The starting design is an antibody Fv, a heavy-chain variable domain paired with a light-chain one, and it has no well-defined way of sitting on its target, a YCII-related domain-containing protein from Tremellomycetes. All structures and binding outcomes here are computational estimates, and none has been measured.

Target sequence: MPRFLCYCPDYPDSLEKRFSVRPQHLVAAKADLDSGVQSAQPPLCVHGVPFLPRIGTKQRDAVLPEGTPNIAGSFMIYRFDSIEECWARLKADVYWTAGVWDKERMEVEELIG

Starting design: VH: QVQLQHSGGGLEQPGGSLRISCAASGFTVSDYAMSWVRQAPGKGLQWVSTISYDGSSTHYADSVRGRFTVSRDTSKNMVYLQMNSLRVEDTALYYCVKQNFYLDFWGQGTLVTVSS VL: DIQMTQSPATLSVSPGETVTLSCRASQSVHKYFAWYRHKAGQAPMILVSGTFGRVSGAPARFSGSGYGTEFTLTITSLQSEDFAVYYCLQYLKYPSTFGQGTKVEVK

This is the structural model for those sequences.
Amino acid sequence: MPRFLCYCPDYPDSLEKRFSVRPQHLVAAKADLDSGVQSAQPPLCVHGVPFLPRIGTKQRDAVLPEGTPNIAGSFMIYRFDSIEECWARLKADVYWTAGVWDKERMEVEELIG
Amino acid sequence: QVQLQHSGGGLEQPGGSLRISCAASGFTVSDYAMSWVRQAPGKGLQWVSTISYDGSSTHYADSVRGRFTVSRDTSKNMVYLQMNSLRVEDTALYYCVKQNFYLDFWGQGTLVTVSS
Amino acid sequence: DIQMTQSPATLSVSPGETVTLSCRASQSVHKYFAWYRHKAGQAPMILVSGTFGRVSGAPARFSGSGYGTEFTLTITSLQSEDFAVYYCLQYLKYPSTFGQGTKVEVK
């Protein structure tokens, strides 16, 4: 089953929205990480983490409420039979449907192996 | 429908202890920061304590630090405030509040009275 | 600690009037402020935040503005439920702090 790199940057000023819908995102993300356990198959999600704004950007230096993590987007590696199935999963994510991920900057690439 | 149901208020003596509780429904307490805010008779609102969404940190107003402990039970969807070494000045209506950056949804409050 | 100072302390007005309440922070809180309405016997209600403006579910007659240290809440065409106490909050730094309140009462 092919693996896909998923680069999902957030829209500017979407951090509060991200946190408001994060519970639904995490339910789906955990299901993908745990997929295949009962069927002795590799999980759909190989890896998933949020990423920082780049050093030197306005967002990296933004003033945030104390204790708030500064997140610029999501990074995942998924297993699917096709890139079309991978995009379908991304478009079903609450971060897509609620407008957290910047639909114009998302990228998906098939990995070697 | 988001709801915050209070319990555990009442009358205590100075130096005593009391635990107040907040039951959440319509959301999961481990997905949000949860805060306590109080209002003493004839006074304004005062933030008391916050527990972070992941439970990794707790924060307290200086007037309660070392005496009050905020905690949660995620399996029961409950938030608690353990109040020790109570003082007359702790007499207030205590609100449990769901927090997403700002204090977004408030319970009805529970009254704590500290009196000799 | 960041102090939030509200003015006026009390405002006597008639239904249907437009009012503006003020809040000042002792140091910059950027956009991280909020306004609440608190009616006696009810829980406080969020009206406005610096991040979103009027919060979803808040009546359209409420609007807020400000950045840094000076913030306002404007209520157009006061309704009976608007005779209450209003609080500003900063949530940039712990301890989070409220203003002392502005009471809006019927003339």

Residues are numbered sequentially along each chain, not by an antibody scheme. Each variant is compared with the parent, the best design up to that point.

## Variant 1: CDR-H1 and CDR-L1

If heavy-chain Val29Tyr and light-chain His30Tyr are made, binding is predicted to be poorer. Tyrosine offers both a ring for packing and a hydroxyl for hydrogen bonding, but neither parent nor variant docks reliably, so there are no contacts to explain the decline. The starting design remains the parent.

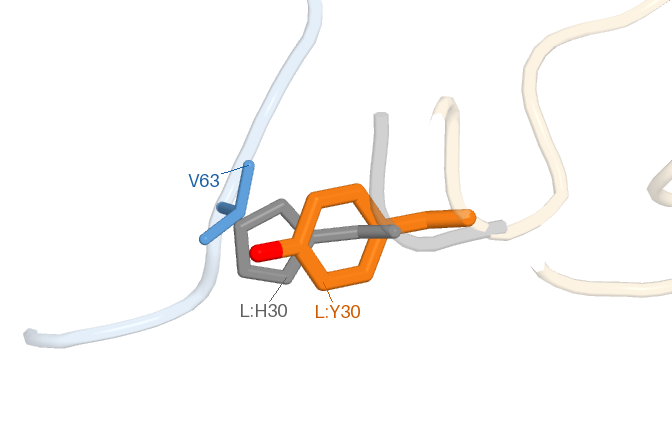
Light-chain His30Tyr near target Val63, with the old side chain gray, the new one orange and target residues blue. In every panel, a dashed line is a polar contact in that particular model; the text counts only contacts that most of the models share.

## Variant 2: CDR-L2 and CDR-L3

The takeaway for light-chain Thr51Ile and Leu92Met is that predicted binding deteriorates. The first replaces a small polar side chain with a hydrophobic one, and the second trades a branched side chain for a flexible one. Placement on the target stays uncertain, leaving the cause unknown, and both are dropped.

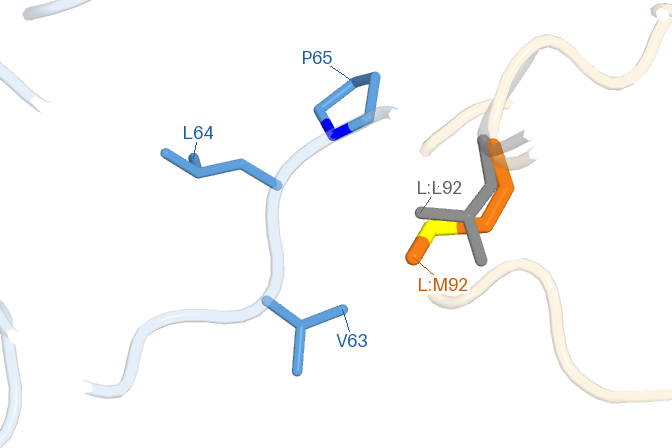
Light-chain Leu92Met with target Val63, Leu64 and Pro65.

## Variant 3: CDR-H3 and CDR-L1

After heavy-chain Phe101Pro and light-chain His30Arg, the modelled interface is plausibly less stable. Proline restricts the backbone and arginine adds a positive charge, but with no trustworthy binding mode, neither effect can be tied to the result. The parent is unchanged.

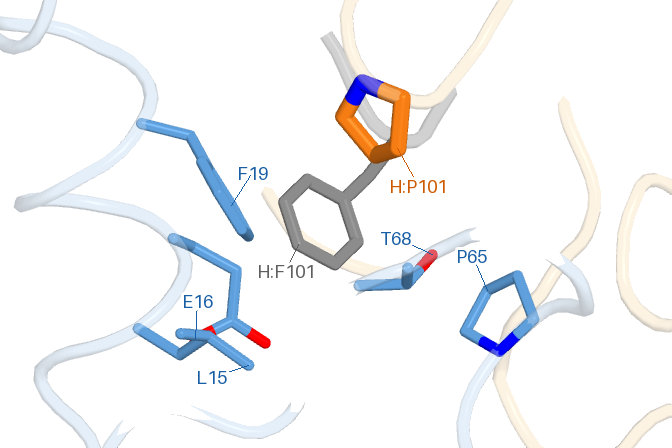
Heavy-chain Phe101Pro with target Leu15, Glu16, Phe19, Pro65 and Thr68.

## Variant 4: CDR-H3

After heavy-chain Asn100Arg and Tyr102His, the binder is expected to lose affinity relative to the parent. These put a long, charged side chain and a smaller, more polar ring into the same loop. The antibody still finds no definite position, so contacts offer no explanation, and neither substitution is kept.

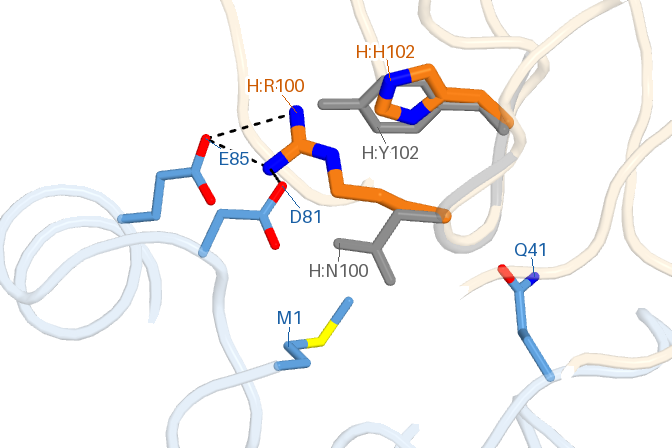
Heavy-chain Asn100Arg and Tyr102His with target Met1, Gln41, Asp81 and Glu85, the old binder overlaid on the new pose.

## Variant 5: CDR-H1 and CDR-H3

Heavy-chain Asp31Ala and Leu103Pro make the binder far superior to the parent in predicted binding. A defined pose now appears, in which the backbone of heavy-chain Ala31 hydrogen-bonds to Arg22, on a target helix. Heavy-chain Pro103 has no persistent contact with the target.

Removing the aspartate may let CDR-H1 approach the helix without burying a charge, and proline may help by shaping CDR-H3. Their contributions cannot be separated, and both pass into the new parent.

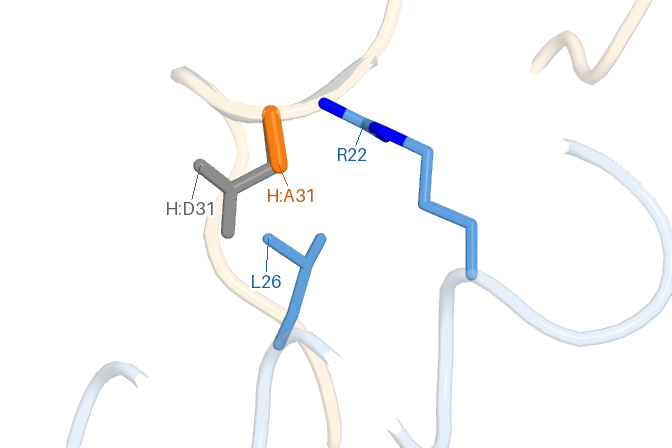
Heavy-chain Asp31Ala with target Arg22 and Leu26, the old binder overlaid on the new pose.

## Variant 6: CDR-L3

Light-chain Leu92Phe and Tyr94Arg leave the binder about as potent as the parent, by prediction. Light-chain residue 92 keeps its backbone-to-backbone hydrogen bond with target Glu66, while the new ring adds packing against target Val63 and Leu64. Light-chain Arg94, like the tyrosine, lies against Glu66 and hydrogen-bonds to it through its own backbone. Backbone bonds can survive a change of side chain, which may explain the tolerance. The parent stays.

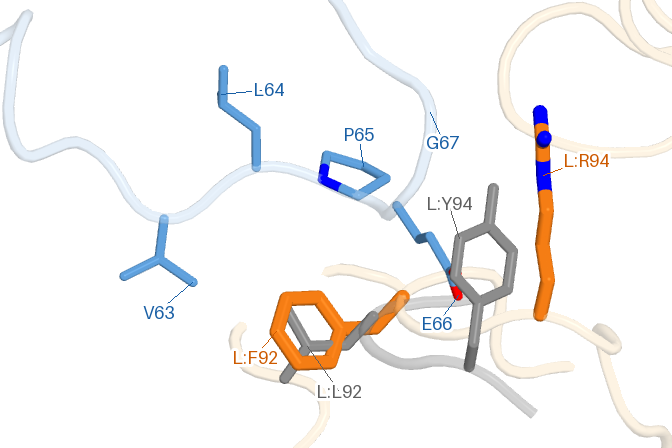
Light-chain Leu92Phe and Tyr94Arg with the target stretch from Val63 to Gly67.

## Variant 7: CDR-H2 and CDR-L2

If heavy-chain Tyr53Glu and light-chain Val55Ala are made, computed binding is likely to be better. Heavy-chain Tyr53 rests on target Pro69, whereas the glutamate only grazes Phe19, Arg22 and Pro69. Light-chain residue 55 has no lasting target contact in either form. The contacts do not readily explain the gain, although a negative charge near target Arg22 could be favorable. Both substitutions are carried forward.

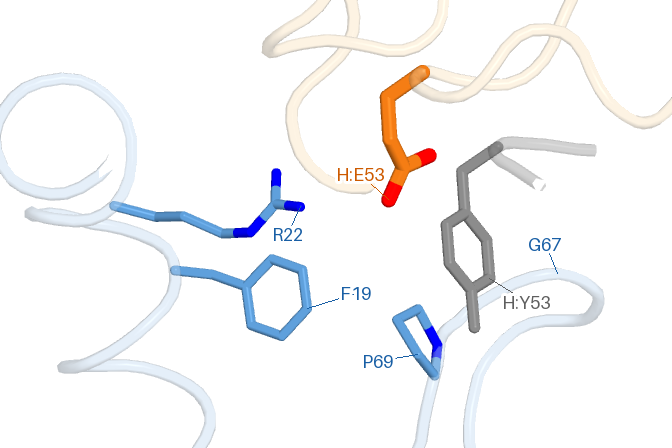
Heavy-chain Tyr53Glu with target Phe19, Arg22, Gly67 and Pro69.

## Variant 8: CDR-L1

For light-chain His30Leu and Lys31Asn, the prediction is that binding deteriorates sharply. The leucine sits against target Val63 just as the histidine does. Light-chain Lys31, however, forms a salt bridge with target Glu16, and the shorter, neutral asparagine makes no stable contact in its place. Light-chain Phe52 gains packing on target Phe19, apparently without compensating. The lost charge pair is the likeliest cause, though it is not tested alone. The parent is retained.

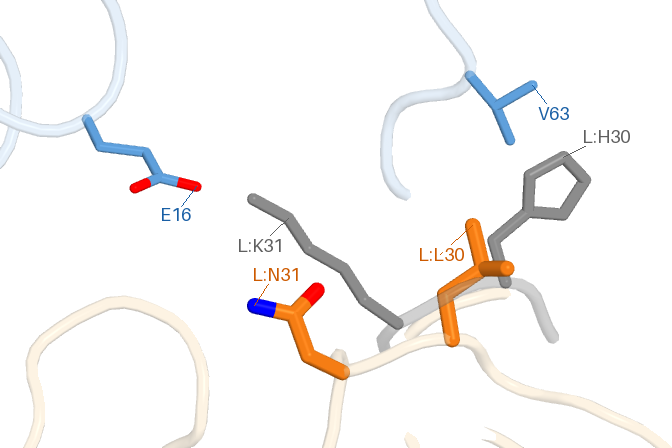
Light-chain His30Leu and Lys31Asn with target Glu16 and Val63.

## Variant 9: CDR-H1 and CDR-H3

With heavy-chain Ala31Leu and Phe101Leu, the predicted interface is plausibly more stable. Heavy-chain residue 31 exchanges its backbone hydrogen bond to target Arg22 for hydrophobic packing on Leu26. Heavy-chain Phe101 touches target Phe19, Pro65 and Thr68, while its replacement keeps only Thr68.

Broader contact need not mean a better fit, and the smaller leucine may sit more comfortably between the target's helix and loop. Either substitution could be responsible, and both enter the parent.

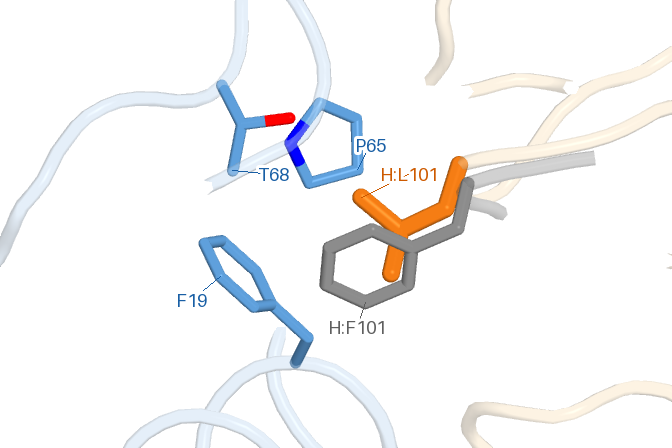
Heavy-chain Phe101Leu with target Phe19, Pro65 and Thr68.

## Variant 10: CDR-L1 and CDR-L3

Light-chain Tyr32His and Tyr94Asn bring an expected loss in affinity. Light-chain Tyr32 hydrogen-bonds to the backbone of target Val63 and lies across Val63, Leu64 and Pro65. Histidine preserves the bond but packs only on Pro65. Light-chain Asn94 retains the tyrosine's contacts with target Glu66, and light-chain Leu92 picks up Val63. Thinner coverage of this hydrophobic stretch by residue 32 is a reasonable explanation, and the variant is set aside.

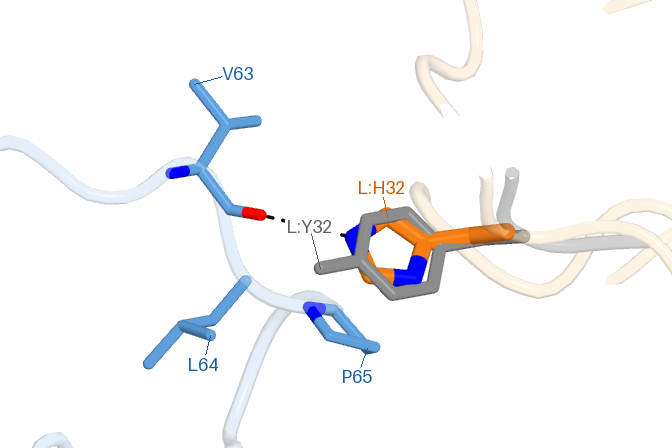
Light-chain Tyr32His with target Val63, Leu64 and Pro65.

## Variant 11: CDR-L2 and CDR-L3

Light-chain Phe52Leu and Tyr94Lys presumably make the binder inferior to the parent in modelled binding. Light-chain Phe52 covers target Phe19 and Ser20, but leucine reaches only Ser20. Light-chain Lys94 maintains the backbone bond and packing at target Glu66. Elsewhere, a salt bridge that heavy-chain Glu53 makes with target Arg22 in the current parent disappears. Losing either the aromatic contact or that charge pair could account for the decline. Neither substitution is adopted.

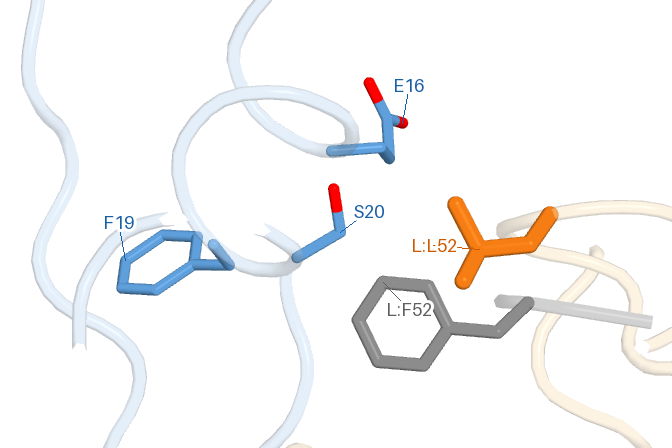
Light-chain Phe52Leu with target Glu16, Phe19 and Ser20.

## Variant 12: CDR-H3 and CDR-L3

Heavy-chain Leu101Arg and light-chain Tyr94Phe are predicted to render the binder less potent. The arginine hydrogen-bonds to target Thr68 where leucine packs against it, and the phenylalanine keeps the same contacts with target Glu66. A new hydrogen bond may not repay the cost of drawing a charged group out of water, though the missing tyrosine hydroxyl could also matter. The parent stands.

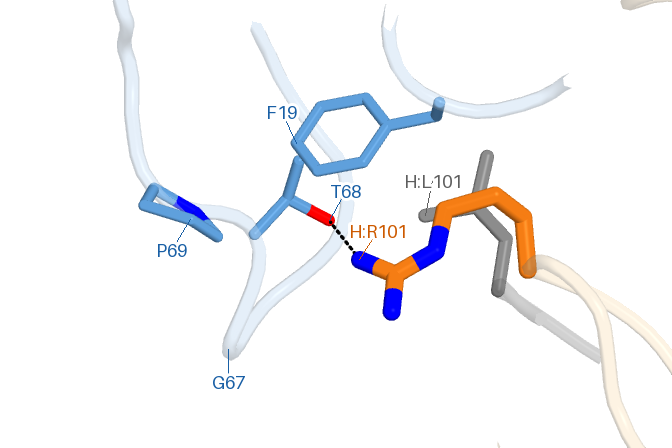
Heavy-chain Leu101Arg with target Phe19, Gly67, Thr68 and Pro69.

## Variant 13: CDR-H1 and CDR-H2

If heavy-chain Leu31Ala and Glu53Asp are made, binding is expected to be better. The restored alanine packs on target Pro23 instead of the leucine's partner, Leu26. Aspartate keeps the salt bridge to target Arg22 with a shorter, less flexible side chain, which may be easier to hold in place.

Position 31 has now moved in both directions within improved variants, a reminder that a gain cannot be credited to every substitution that accompanies it. This variant becomes the parent.

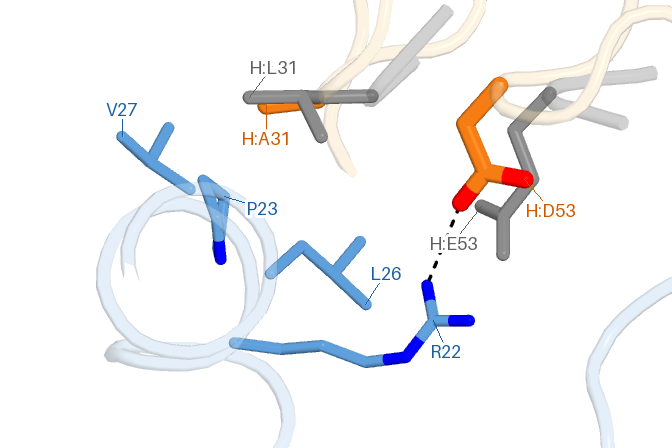
Heavy-chain Leu31Ala and Glu53Asp with target Arg22, Pro23, Leu26 and Val27.

## Variant 14: CDR-H2 and CDR-H3

The takeaway for heavy-chain Asp53Tyr and Asn100Phe is a steep fall in predicted binding. The tyrosine packs on target Phe19, Arg22 and Pro69 but gives up the salt bridge. The phenylalanine packs on target Glu16 and Phe19 but cannot make the asparagine's hydrogen bond to the Phe19 backbone.

The pose shifts as well. Heavy-chain Thr28 gains contact with target Pro23 and heavy-chain Leu101 with Pro65, while heavy-chain Tyr32 leaves Pro23, and light-chain Lys31 and Thr51 both lose target Glu16. Added bulk seems a poor trade for specific polar bonds here, and the variant is discarded.

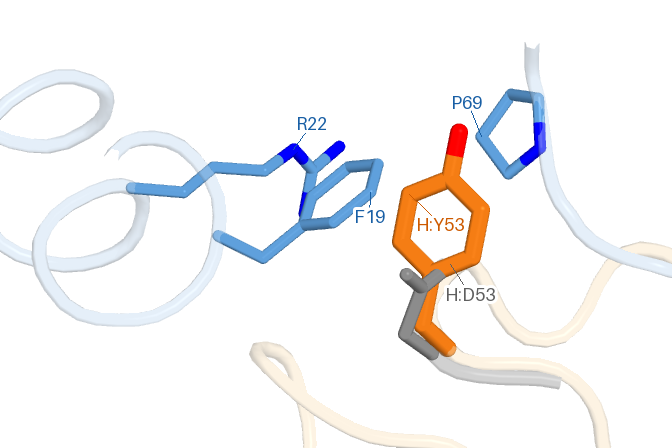
Heavy-chain Asp53Tyr with target Phe19, Arg22 and Pro69, the old binder overlaid on the new pose.

## Variant 15: CDR-H1

After heavy-chain Ala31Ile and Tyr32Gln, the computed interface is plausibly less stable. In the parent, both residues rest on target Pro23. Isoleucine contacts target Leu26 instead, and glutamine only brushes Pro23. Aromatic rings stack well against proline, so uncovering Pro23 may be the cost. The parent is kept.

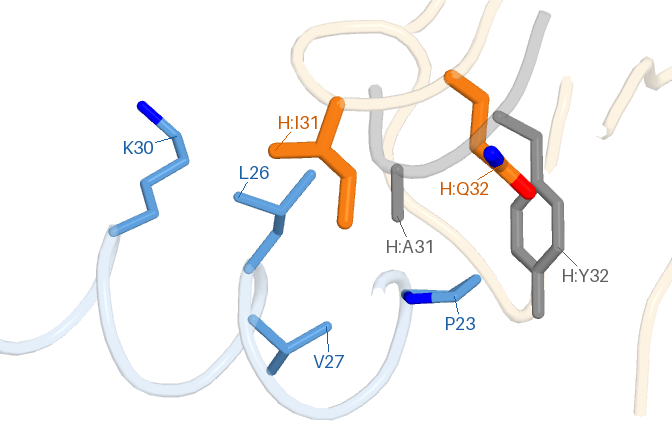
Heavy-chain Ala31Ile and Tyr32Gln with target Pro23, Leu26, Val27 and Lys30.

## Variant 16: CDR-L1 and CDR-L2

After light-chain Tyr32Gly and Phe52Trp, the binder shows a large loss in predicted affinity, and the model no longer places it with confidence. Glycine removes the side chain that binds the target's Val63 to Pro65 stretch, while tryptophan may be too large for the phenylalanine's spot on target Phe19 and Ser20. Either could undo the docking, and neither is carried forward.

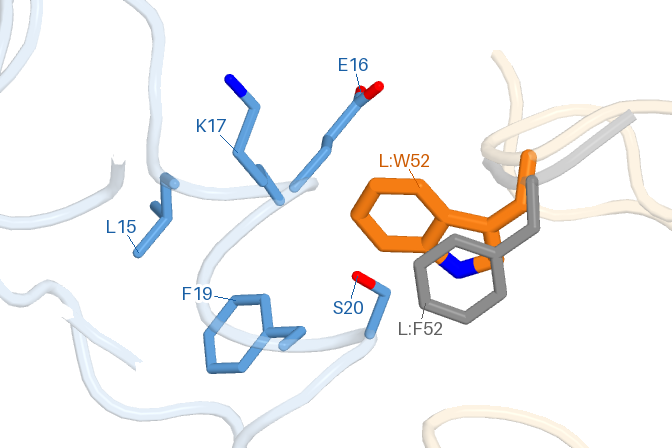
Light-chain Phe52Trp with target Leu15, Glu16, Lys17, Phe19 and Ser20, the variant overlaid on the earlier design's pose.

## Variant 17: CDR-H1 and CDR-L3

In terms of predicted binding, heavy-chain Ala31Leu and light-chain Tyr91Met leave the binder inferior to the parent. The leucine packs on target Leu26 and Val27 rather than Pro23. Light-chain Tyr91 sits against target Pro65, but methionine makes only glancing contact with Pro65 and Glu66, and heavy-chain Leu101 loses target Thr68. Since leucine at heavy-chain 31 also appears in an improved variant, the loosened hold on the target loop is the stronger suspect. The parent does not change.

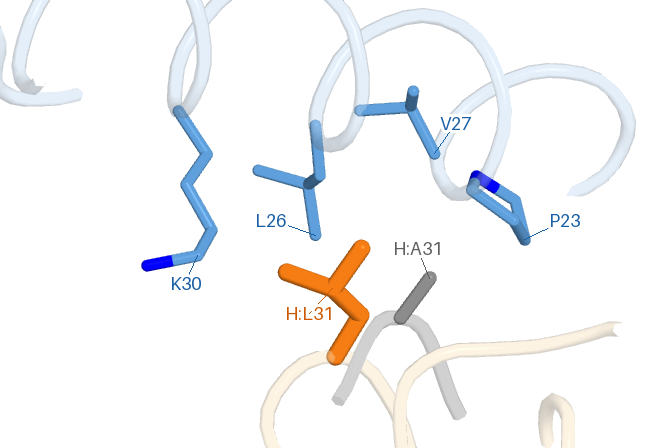
Heavy-chain Ala31Leu with target Pro23, Leu26, Val27 and Lys30.

## Variant 18: CDR-H1 and CDR-L3

Heavy-chain Tyr32Phe and light-chain Leu92Val render the binder much less potent in the prediction. The phenylalanine still packs on target Pro23, and the valine keeps the backbone-to-backbone bond with target Glu66, so the contacts do not explain the drop. The lost hydroxyl or valine's branching close to the backbone might be involved. Both substitutions are dropped.

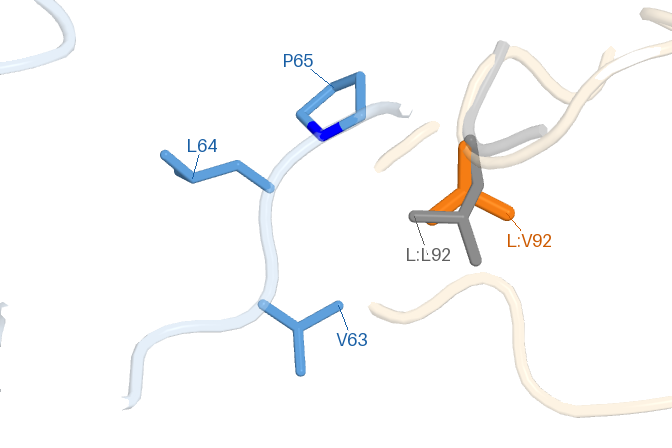
Light-chain Leu92Val with target Val63, Leu64 and Pro65.

## The resulting design

The best design overall is variant 13, which has a confidently modelled interface and is predicted to bind far better than the start. It carries heavy-chain Asp31Ala, Tyr53Asp, Phe101Leu and Leu103Pro, with light-chain Val55Ala.

Final design: VH: QVQLQHSGGGLEQPGGSLRISCAASGFTVSAYAMSWVRQAPGKGLQWVSTISDDGSSTHYADSVRGRFTVSRDTSKNMVYLQMNSLRVEDTALYYCVKQNLYPDFWGQGTLVTVSS VL: DIQMTQSPATLSVSPGETVTLSCRASQSVHKYFAWYRHKAGQAPMILVSGTFGRASGAPARFSGSGYGTEFTLTITSLQSEDFAVYYCLQYLKYPSTFGQGTKVEVK

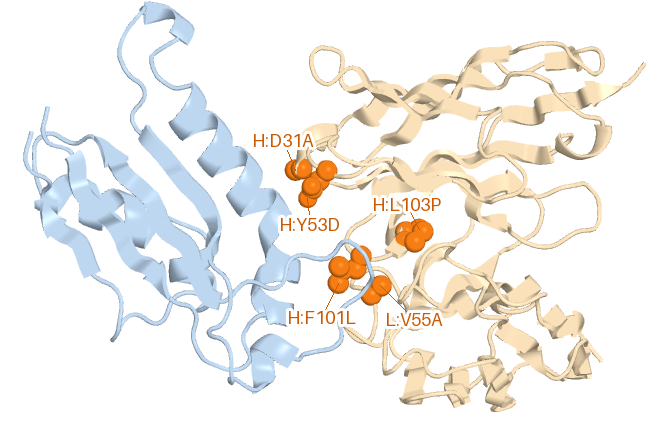
The whole final complex, with the target pale blue, the binder pale orange and side chains that differ from the start as orange spheres.

## What this target wants

The predictions favor a binder that holds a target helix and a neighboring loop together. On the helix, they favor complementary charges: light-chain Lys31 for target Glu16, and an acidic residue at heavy-chain 53, aspartate in the best design, for target Arg22. Heavy-chain Asn100 supplies a polar side chain for the backbone of target Phe19. Around these bonds, light-chain Phe52 covers target Phe19 and Ser20, light-chain Thr51 rests against Glu16, and heavy-chain Ala31 and Tyr32 cover Pro23.

On the loop, they favor tyrosines at light-chain 32 and 91 against the target's Val63 to Pro65 stretch, with light-chain His30 beside Val63 and a moderately sized hydrophobic residue, heavy-chain Leu101, on Thr68. Light-chain Leu92 and Tyr94 bond to target Glu66 through their backbones. Those bonds survive several substitutions, but keeping them does not guarantee that predicted affinity holds.

The predictions disfavor removing either salt bridge, replacing polar anchors with bulky rings, and shrinking or removing the aromatic side chains that lie against the target. Because every variant carries a pair of substitutions, each preference at a single position remains an inference.